# Substitutions in a minibinder against an AsnC/Lrp protein

The target was the transcription regulator AsnC/Lrp ligand binding domain-containing protein of Candidatus Heimdallarchaeota archaeon LC_3.

Target sequence: MAIIFVLIKCQTGFEKVVKSSIEKMARLVDRIDIVTGEYDLIVQLRAETSGELQRMVLGKLRNIPNIIQTVSLTVIET

Starting binder: QRIVAESEDYTVIVDVDPRDGDEDSEASPRRRLRSAFRTAKAKLRLMEADRGGVDPETLETLRAAIAALARALA

Predicted starting complex, target first:
């Protein structure tokens, strides 16, 4: 089991649209928070420990329009 | 860019998306990490203050991610 935190910078004015698009990915999304500062959203996802599953989830995020930049923090229990 | 940080209880993979959308300038990898660190710390503070409470494993996991970012910035 792994938890992924994805920090997302959106094009100005598209924060809610991007949030809605991510919510439609629903099954793996635990929560989405709107934040202030250099990033606009923090997405928390849960994934299996498989790297392919994690890559597929991040690939889906990559296809969402109006995202400028992401930083992903994948935390894996040892 | 990918950075791997290991601790006794967790392995943290920090992956910075190389995609650039900002016309003004591309933030250096270190600046992106510093921004991620500040953002993650601010989020942790909000979660700790959350009236509904946050799952202890989520808090522990986020703290591990923040520690990994701090090590990458050192």
């Amino acid at each position: 089991m792994a938890i992924i935190f994805v920090l997302i910078k959106c094009q100005t004015g598209f924060e809610k649209v991007v949030k809605s698009s991510i919510e439609k990915m629903a099954r793996l999304v635990d929560r989405i928070d709107i934040v202030t500062g250099e990033y606009d959203l923090i997405v928390q996802l849960r994934a299996e420990t498989s790297g392919e599953l994690q890559r597929m989830v991040l690939g889906k995020l990559r296809n969402i329009p109006n995202i400028i930049q992401t930083v992903s923090l994948t935390v894996i229990e040892t | 860019q990918r950075i791997v940080a290991e601790s006794e209880d967790y392995t943290v993979i920090v992956d910075v998306d190389p995609r650039d959308g900002d016309e003004d300038s591309e933030a250096s990898p270190r600046r992106r990490l510093r921004s991620a660190f500040r953002t993650a710390k601010a989020k942790l503070r909000l979660m700790e203050a959350d009236r509904g409470g946050v799952d202890p494993e989520t808090l522990e996991t986020l703290r591990a991610a923040i520690a990994a970012l701090a090590r990458a910035l050192a």

All structures were predicted, and every binding outcome was inferred from them rather than measured.

## T11F, V14H and R31N

Together, T11F, V14H and R31N were predicted to be severely damaging, so the starting binder remained the running best. The mutant could not be placed reliably on the target. Val14, in the binder's second strand, had rested against target Leu73, which may be a poor partner for polar histidine, though no substitution was tested alone.

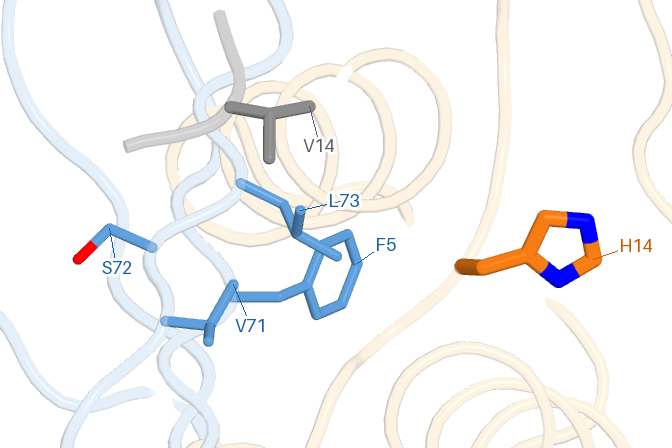
V14H overlaid on the earlier pose, with the old side chain gray, the new one orange, and target residues including Val71 and Leu73 blue. The close-ups each come from a single predicted structure, whose polar contacts are dashed; the description keeps to bonds found in a majority of the models.

## S35F and L69I

Predicted affinity was far lower with S35F and L69I, and no dependable binding mode emerged. Ser35, in the binder's first helix, had hydrogen-bonded to target Glu38, while Leu69, in its second, had touched target Leu73. Phenylalanine's bulk or isoleucine's branching may have fitted badly.

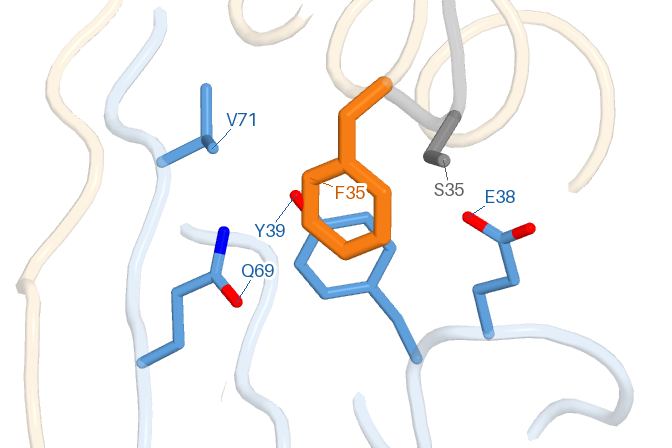
S35F overlaid on the earlier pose, near target Glu38 and Tyr39.

## Y10I and A36Y

Y10I with A36Y was expected to hurt greatly, leaving the binder's placement uncertain. Binder Tyr10 had covered target Val75 and Glu77, and binder Ala36 had met target Val71, where there may be little room for a ring.

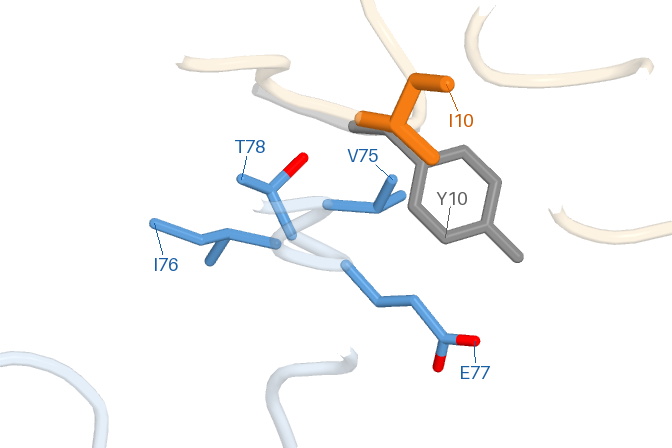
Y10I beside target Val75 and Glu77.

## K43N and T58L

The predicted effect of K43N and T58L was negative. In the binder's first helix, Asn43 touched target Val35 and Ile42 but lacked lysine's salt bridge to target Asp33. In the second, Leu58 could not make threonine's hydrogen bonds to target Gln44 and Arg46. Either loss could explain the result.

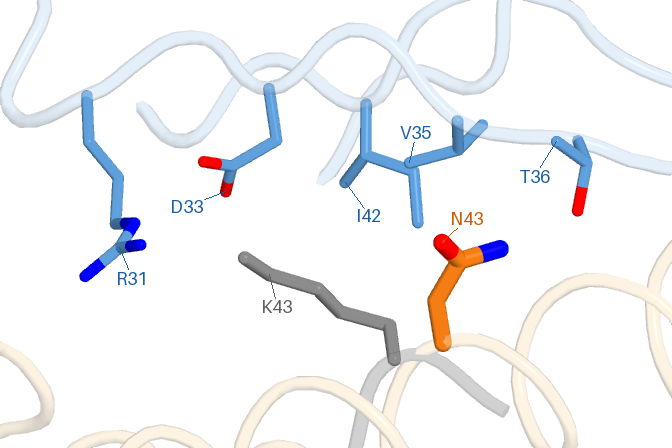
K43N among target Asp33, Val35 and Ile42.

## D9G and K43Y

D9G and K43Y were predicted to be advantageous, and this mutant became the running best. Binder Tyr43 hydrogen-bonded to target Asp33, lay against Phe5 and Ile42, and removed a positive charge near target Arg31. Gly9 preserved the binder loop's backbone bonds to target Thr78. Tyrosine plausibly suited this partly polar, partly hydrophobic patch, although glycine may also have contributed.

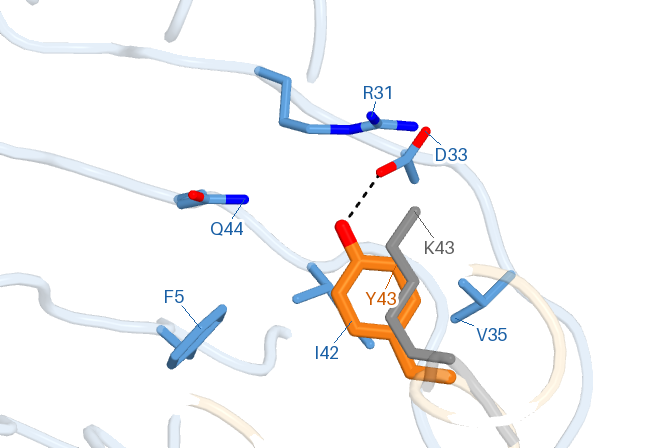
K43Y with target Phe5, Arg31, Asp33 and Ile42.

## R32I and Y43E

R32I plus Y43E left predicted affinity about the same, and neither was kept. Binder Ile32 lost arginine's contact with target Gln69. Binder Glu43 formed a salt bridge with target Arg31 but sat near negatively charged Asp33, so attraction and repulsion may have cancelled.

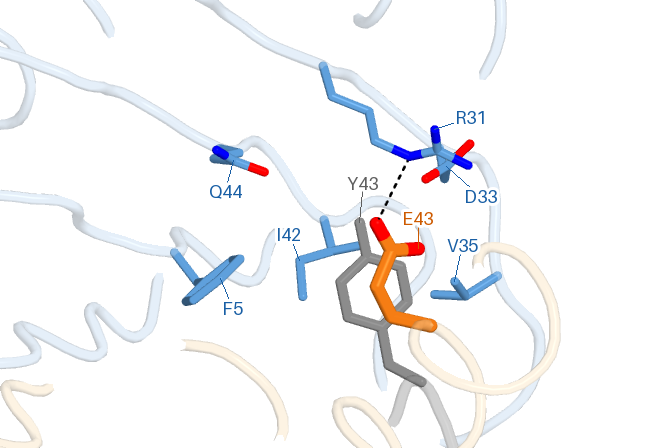
Y43E near target Arg31 and Asp33.

## G9T, T58Q and T61L

The combination of G9T, T58Q and T61L was expected to hurt. Binder positions 9 and 61 kept their partners, but Gln58 bonded only to target Gln44. Target Arg46 lost both that position's hydrogen bond and its salt bridges to binder Asp55 and Glu57, suggesting that this polar network mattered.

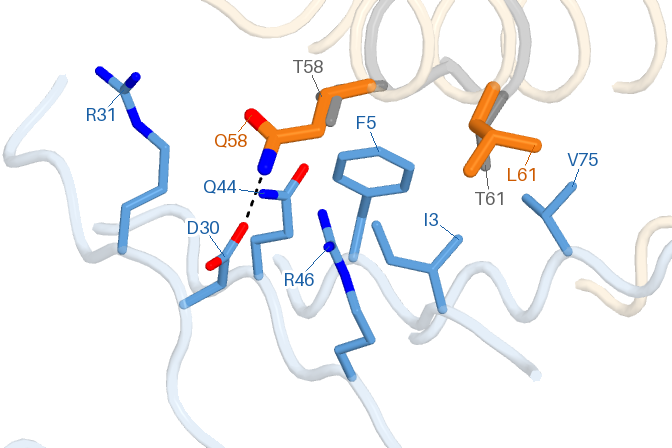
T58Q and T61L with target Ile3, Phe5, Gln44 and Arg46.

## I13V, Y43I and E57D

I13V, Y43I and E57D had a strongly negative predicted effect, with no trustworthy complex to inspect. Binder Ile13 had bonded to target Thr74 through its backbone, as valine also could. Losing the binder's Tyr43 hydroxyl, or shortening Glu57's reach toward target Arg46, might have been more disruptive.

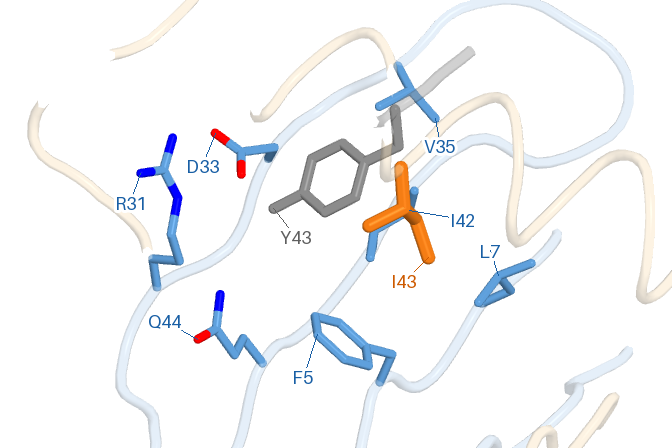
Y43I overlaid on the earlier pose, near target Phe5, Asp33 and Ile42.

## V14I, P18R and A42M

Predicted affinity was higher with V14I, P18R and A42M, and all three entered the running best. Binder Ile14 stayed against target Leu73, Arg18 grazed target Ile68, and Met42 reached target Val35, which alanine had not. Binder Arg19 also gained a hydrogen bond to the backbone of target Ile64. Fuller hydrophobic packing may have helped, but no single substitution could be credited.

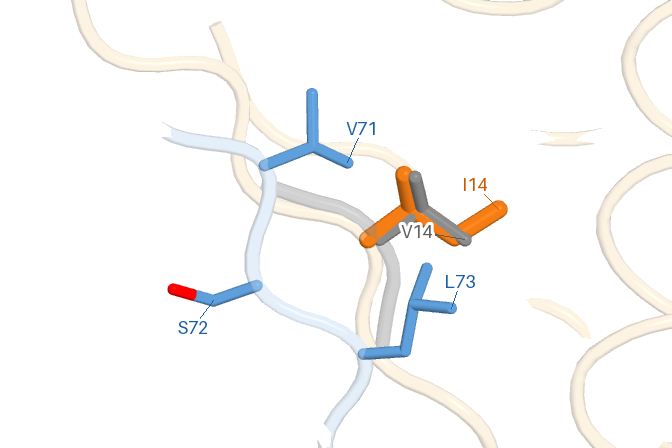
V14I beside target Val71, Ser72 and Leu73.

## I13L and E57I

I13L and E57I were predicted to be tolerated, without displacing the running best. Binder Leu13 kept its backbone bond and added packing against target Thr74 and Ile76. Binder Ile57 gave up the salt bridge to target Arg46 but also removed a like charge near target Glu77, possibly an even trade.

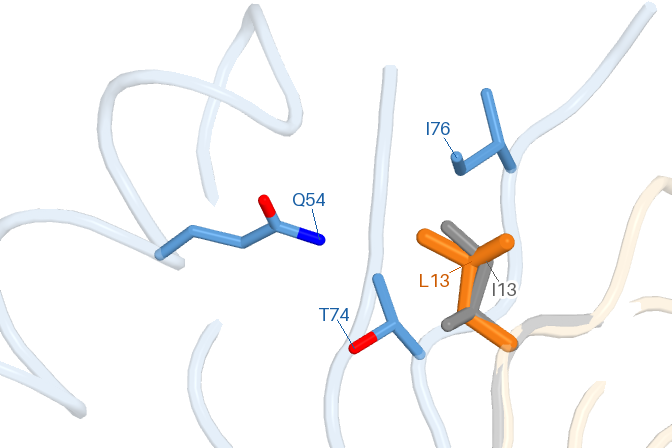
I13L with target Gln54, Thr74 and Ile76.

## I14R and R38H

The mutant carrying I14R and R38H had much lower predicted affinity, and its position on the target was unresolved. Arginine put a charge where binder Ile14 had met hydrophobic target Leu73. Histidine, mostly neutral, was unlikely to preserve the salt bridge from binder Arg38 to target Glu38.

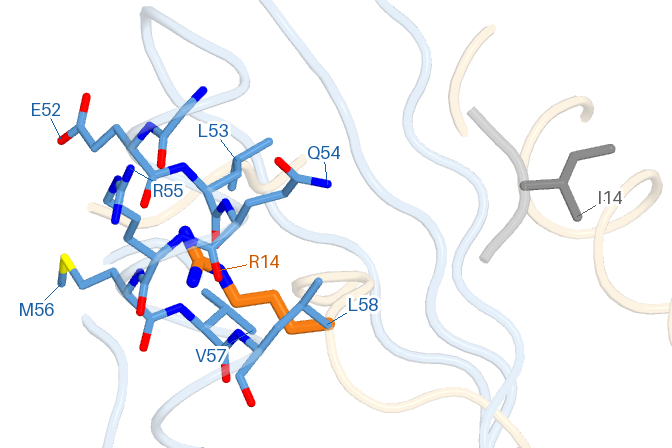
I14R overlaid on the earlier pose, with target residues Gly51 through Leu58.

## R32N and T39W

R32N and T39W were predicted to be damaging. Binder Asn32 hydrogen-bonded to target Gln69, and Trp39 added contacts with target Val35, Thr36 and Ile42. However, binder Ser35 and Ala36 lost packing against target Glu38 and Val71, respectively, so the large ring may have shifted the first helix.

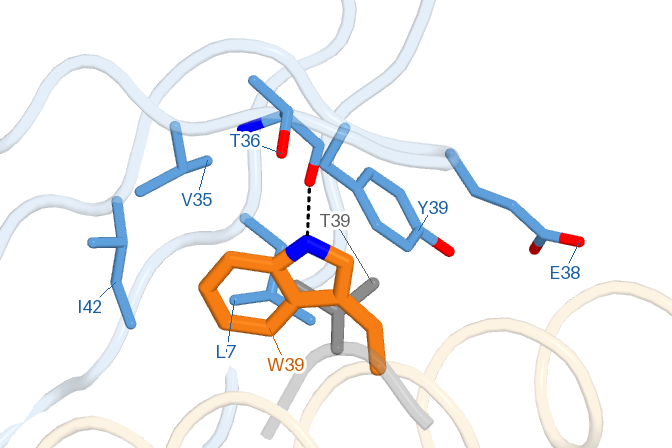
T39W among target Leu7, Val35, Tyr39 and Ile42.

## D17W and D50E

For D17W and D50E the predicted effect was positive, giving a new running best. Binder Trp17 retained the strand's backbone bond to target Thr70 and spread its ring across Arg62, Gln69 and Thr70. In a binder loop, the longer Glu50 formed a salt bridge with target Arg31, while binder Asp15 gained one with target Arg62. Both packing and charge pairing may have contributed.

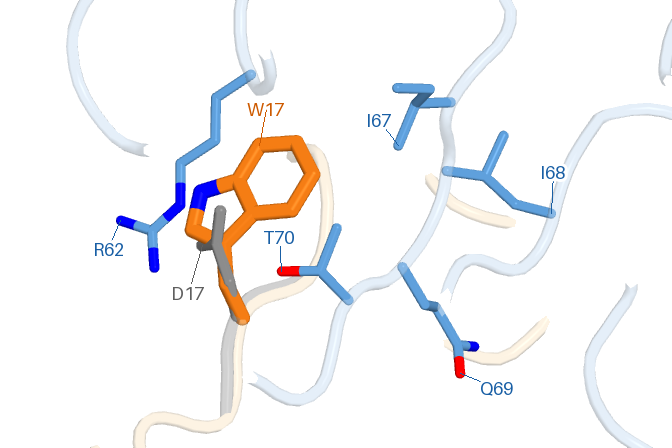
D17W with target Arg62, Gln69 and Thr70.

## V16S and A65M

Predicted affinity was lower after V16S and A65M. Met65, in the binder's second helix, extended its contacts from target Leu73 to Phe5 and Val75. Binder Ser16, however, only brushed target Val71, and losing valine's hydrophobic packing there may have outweighed that gain.

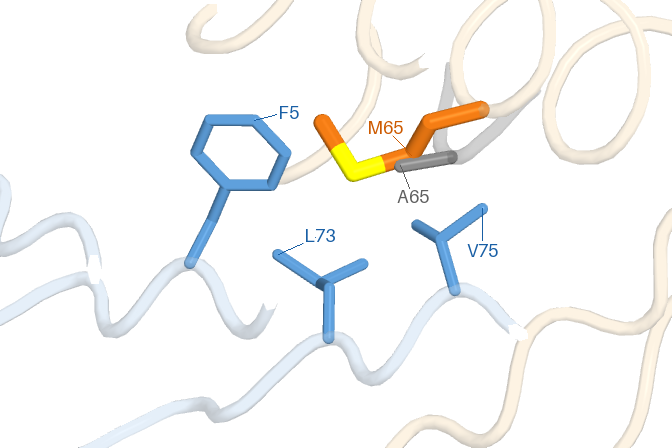
A65M near target Phe5, Leu73 and Val75.

## R19A and T61A

R19A with T61A was expected neither to help nor to hurt, and was not retained. Binder Ala19 lost arginine's hydrogen bonds to the backbone of target Arg62, Ile64 and Ile67, but kept its own backbone bond to target Ile68. Binder Ala61 still met target Ile3 and Val75. Neither original side chain seemed essential.

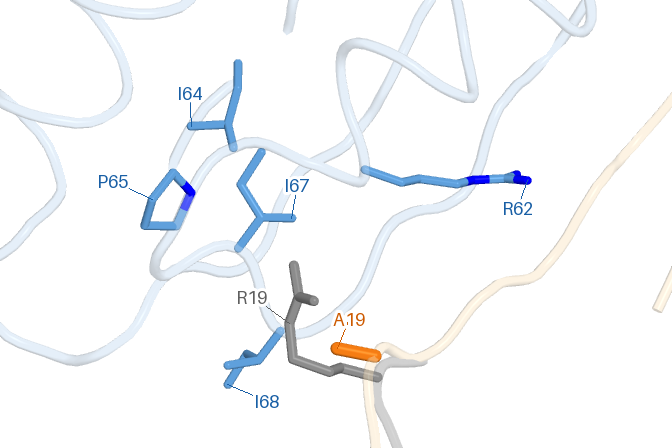
R19A with target Arg62, Ile64, Ile67 and Ile68.

## R32T, F37R and M47L

The predicted effect of R32T, F37R and M47L was neutral, so the running best stood. Binder Thr32 lost a backbone hydrogen bond to target Tyr39, Leu47 made lighter contact with target Arg31, and position 37 had no consistent partner before or after. These first-helix sites appeared peripheral.

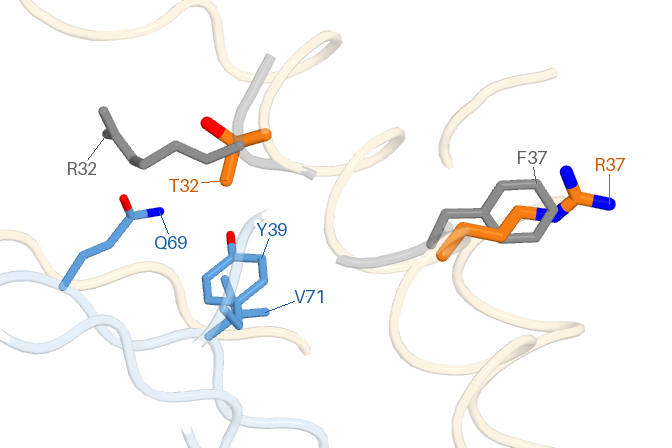
R32T and F37R with target Tyr39, Gln69 and Val71.

## R32T and S35A

R32T and S35A were predicted to be tolerated but brought no gain, and were not kept. Binder Thr32 again only skimmed the target. Binder Ala35 still touched target Glu38 without serine's hydrogen bond, suggesting, alongside S35F, that small size mattered more than the hydroxyl.

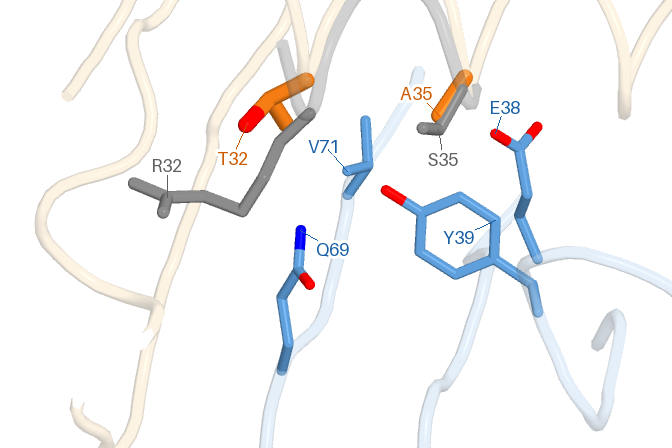
S35A and R32T near target Glu38, Tyr39 and Gln69.

## The overall best design

The best design carried D9G, V14I, D17W, P18R, A42M, K43Y and D50E. Its predicted affinity was far higher than the starting binder's, and its interface was modelled with confidence.

Final sequence: QRIVAESEGYTVIIDVWRRDGDEDSEASPRRRLRSAFRTAKMYLRLMEAERGGVDPETLETLRAAIAALARALA

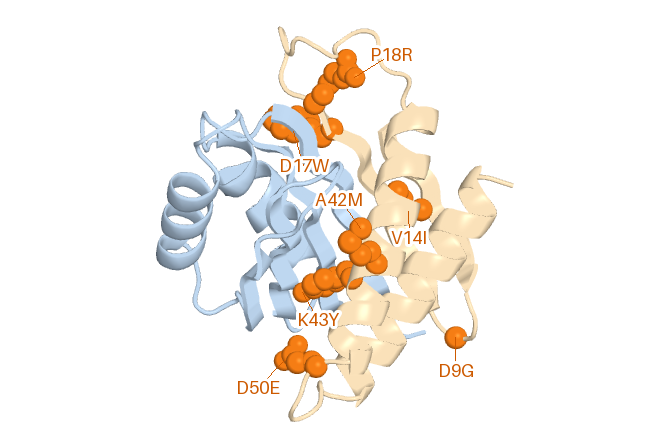
The final complex, with the target pale blue, the binder pale orange and the substituted side chains as orange spheres.

## What this target wants from a binder

The predictions favored a binder strand whose residues 11, 13, 15 and 17 paired through the backbone with target Ile76, Thr74, Ser72 and Thr70. Between them, hydrophobic binder residues 12, 14 and 16 covered target Val75, Leu73 and Val71.

Around this core, the favored binder had tryptophan at 17, tyrosine at 43 facing target Asp33, glutamate at 50 facing target Arg31, and threonine at 58 bonded to target Arg46. Binder positions 19, 32, 37, 47 and 61 accepted some change.

The predictions disfavored mutants with polar or charged residues at binder positions 14 or 16, large rings at 35, 36 or 39, or replacements for Thr58. Because substitutions always came in groups, each single-position preference remains an inference.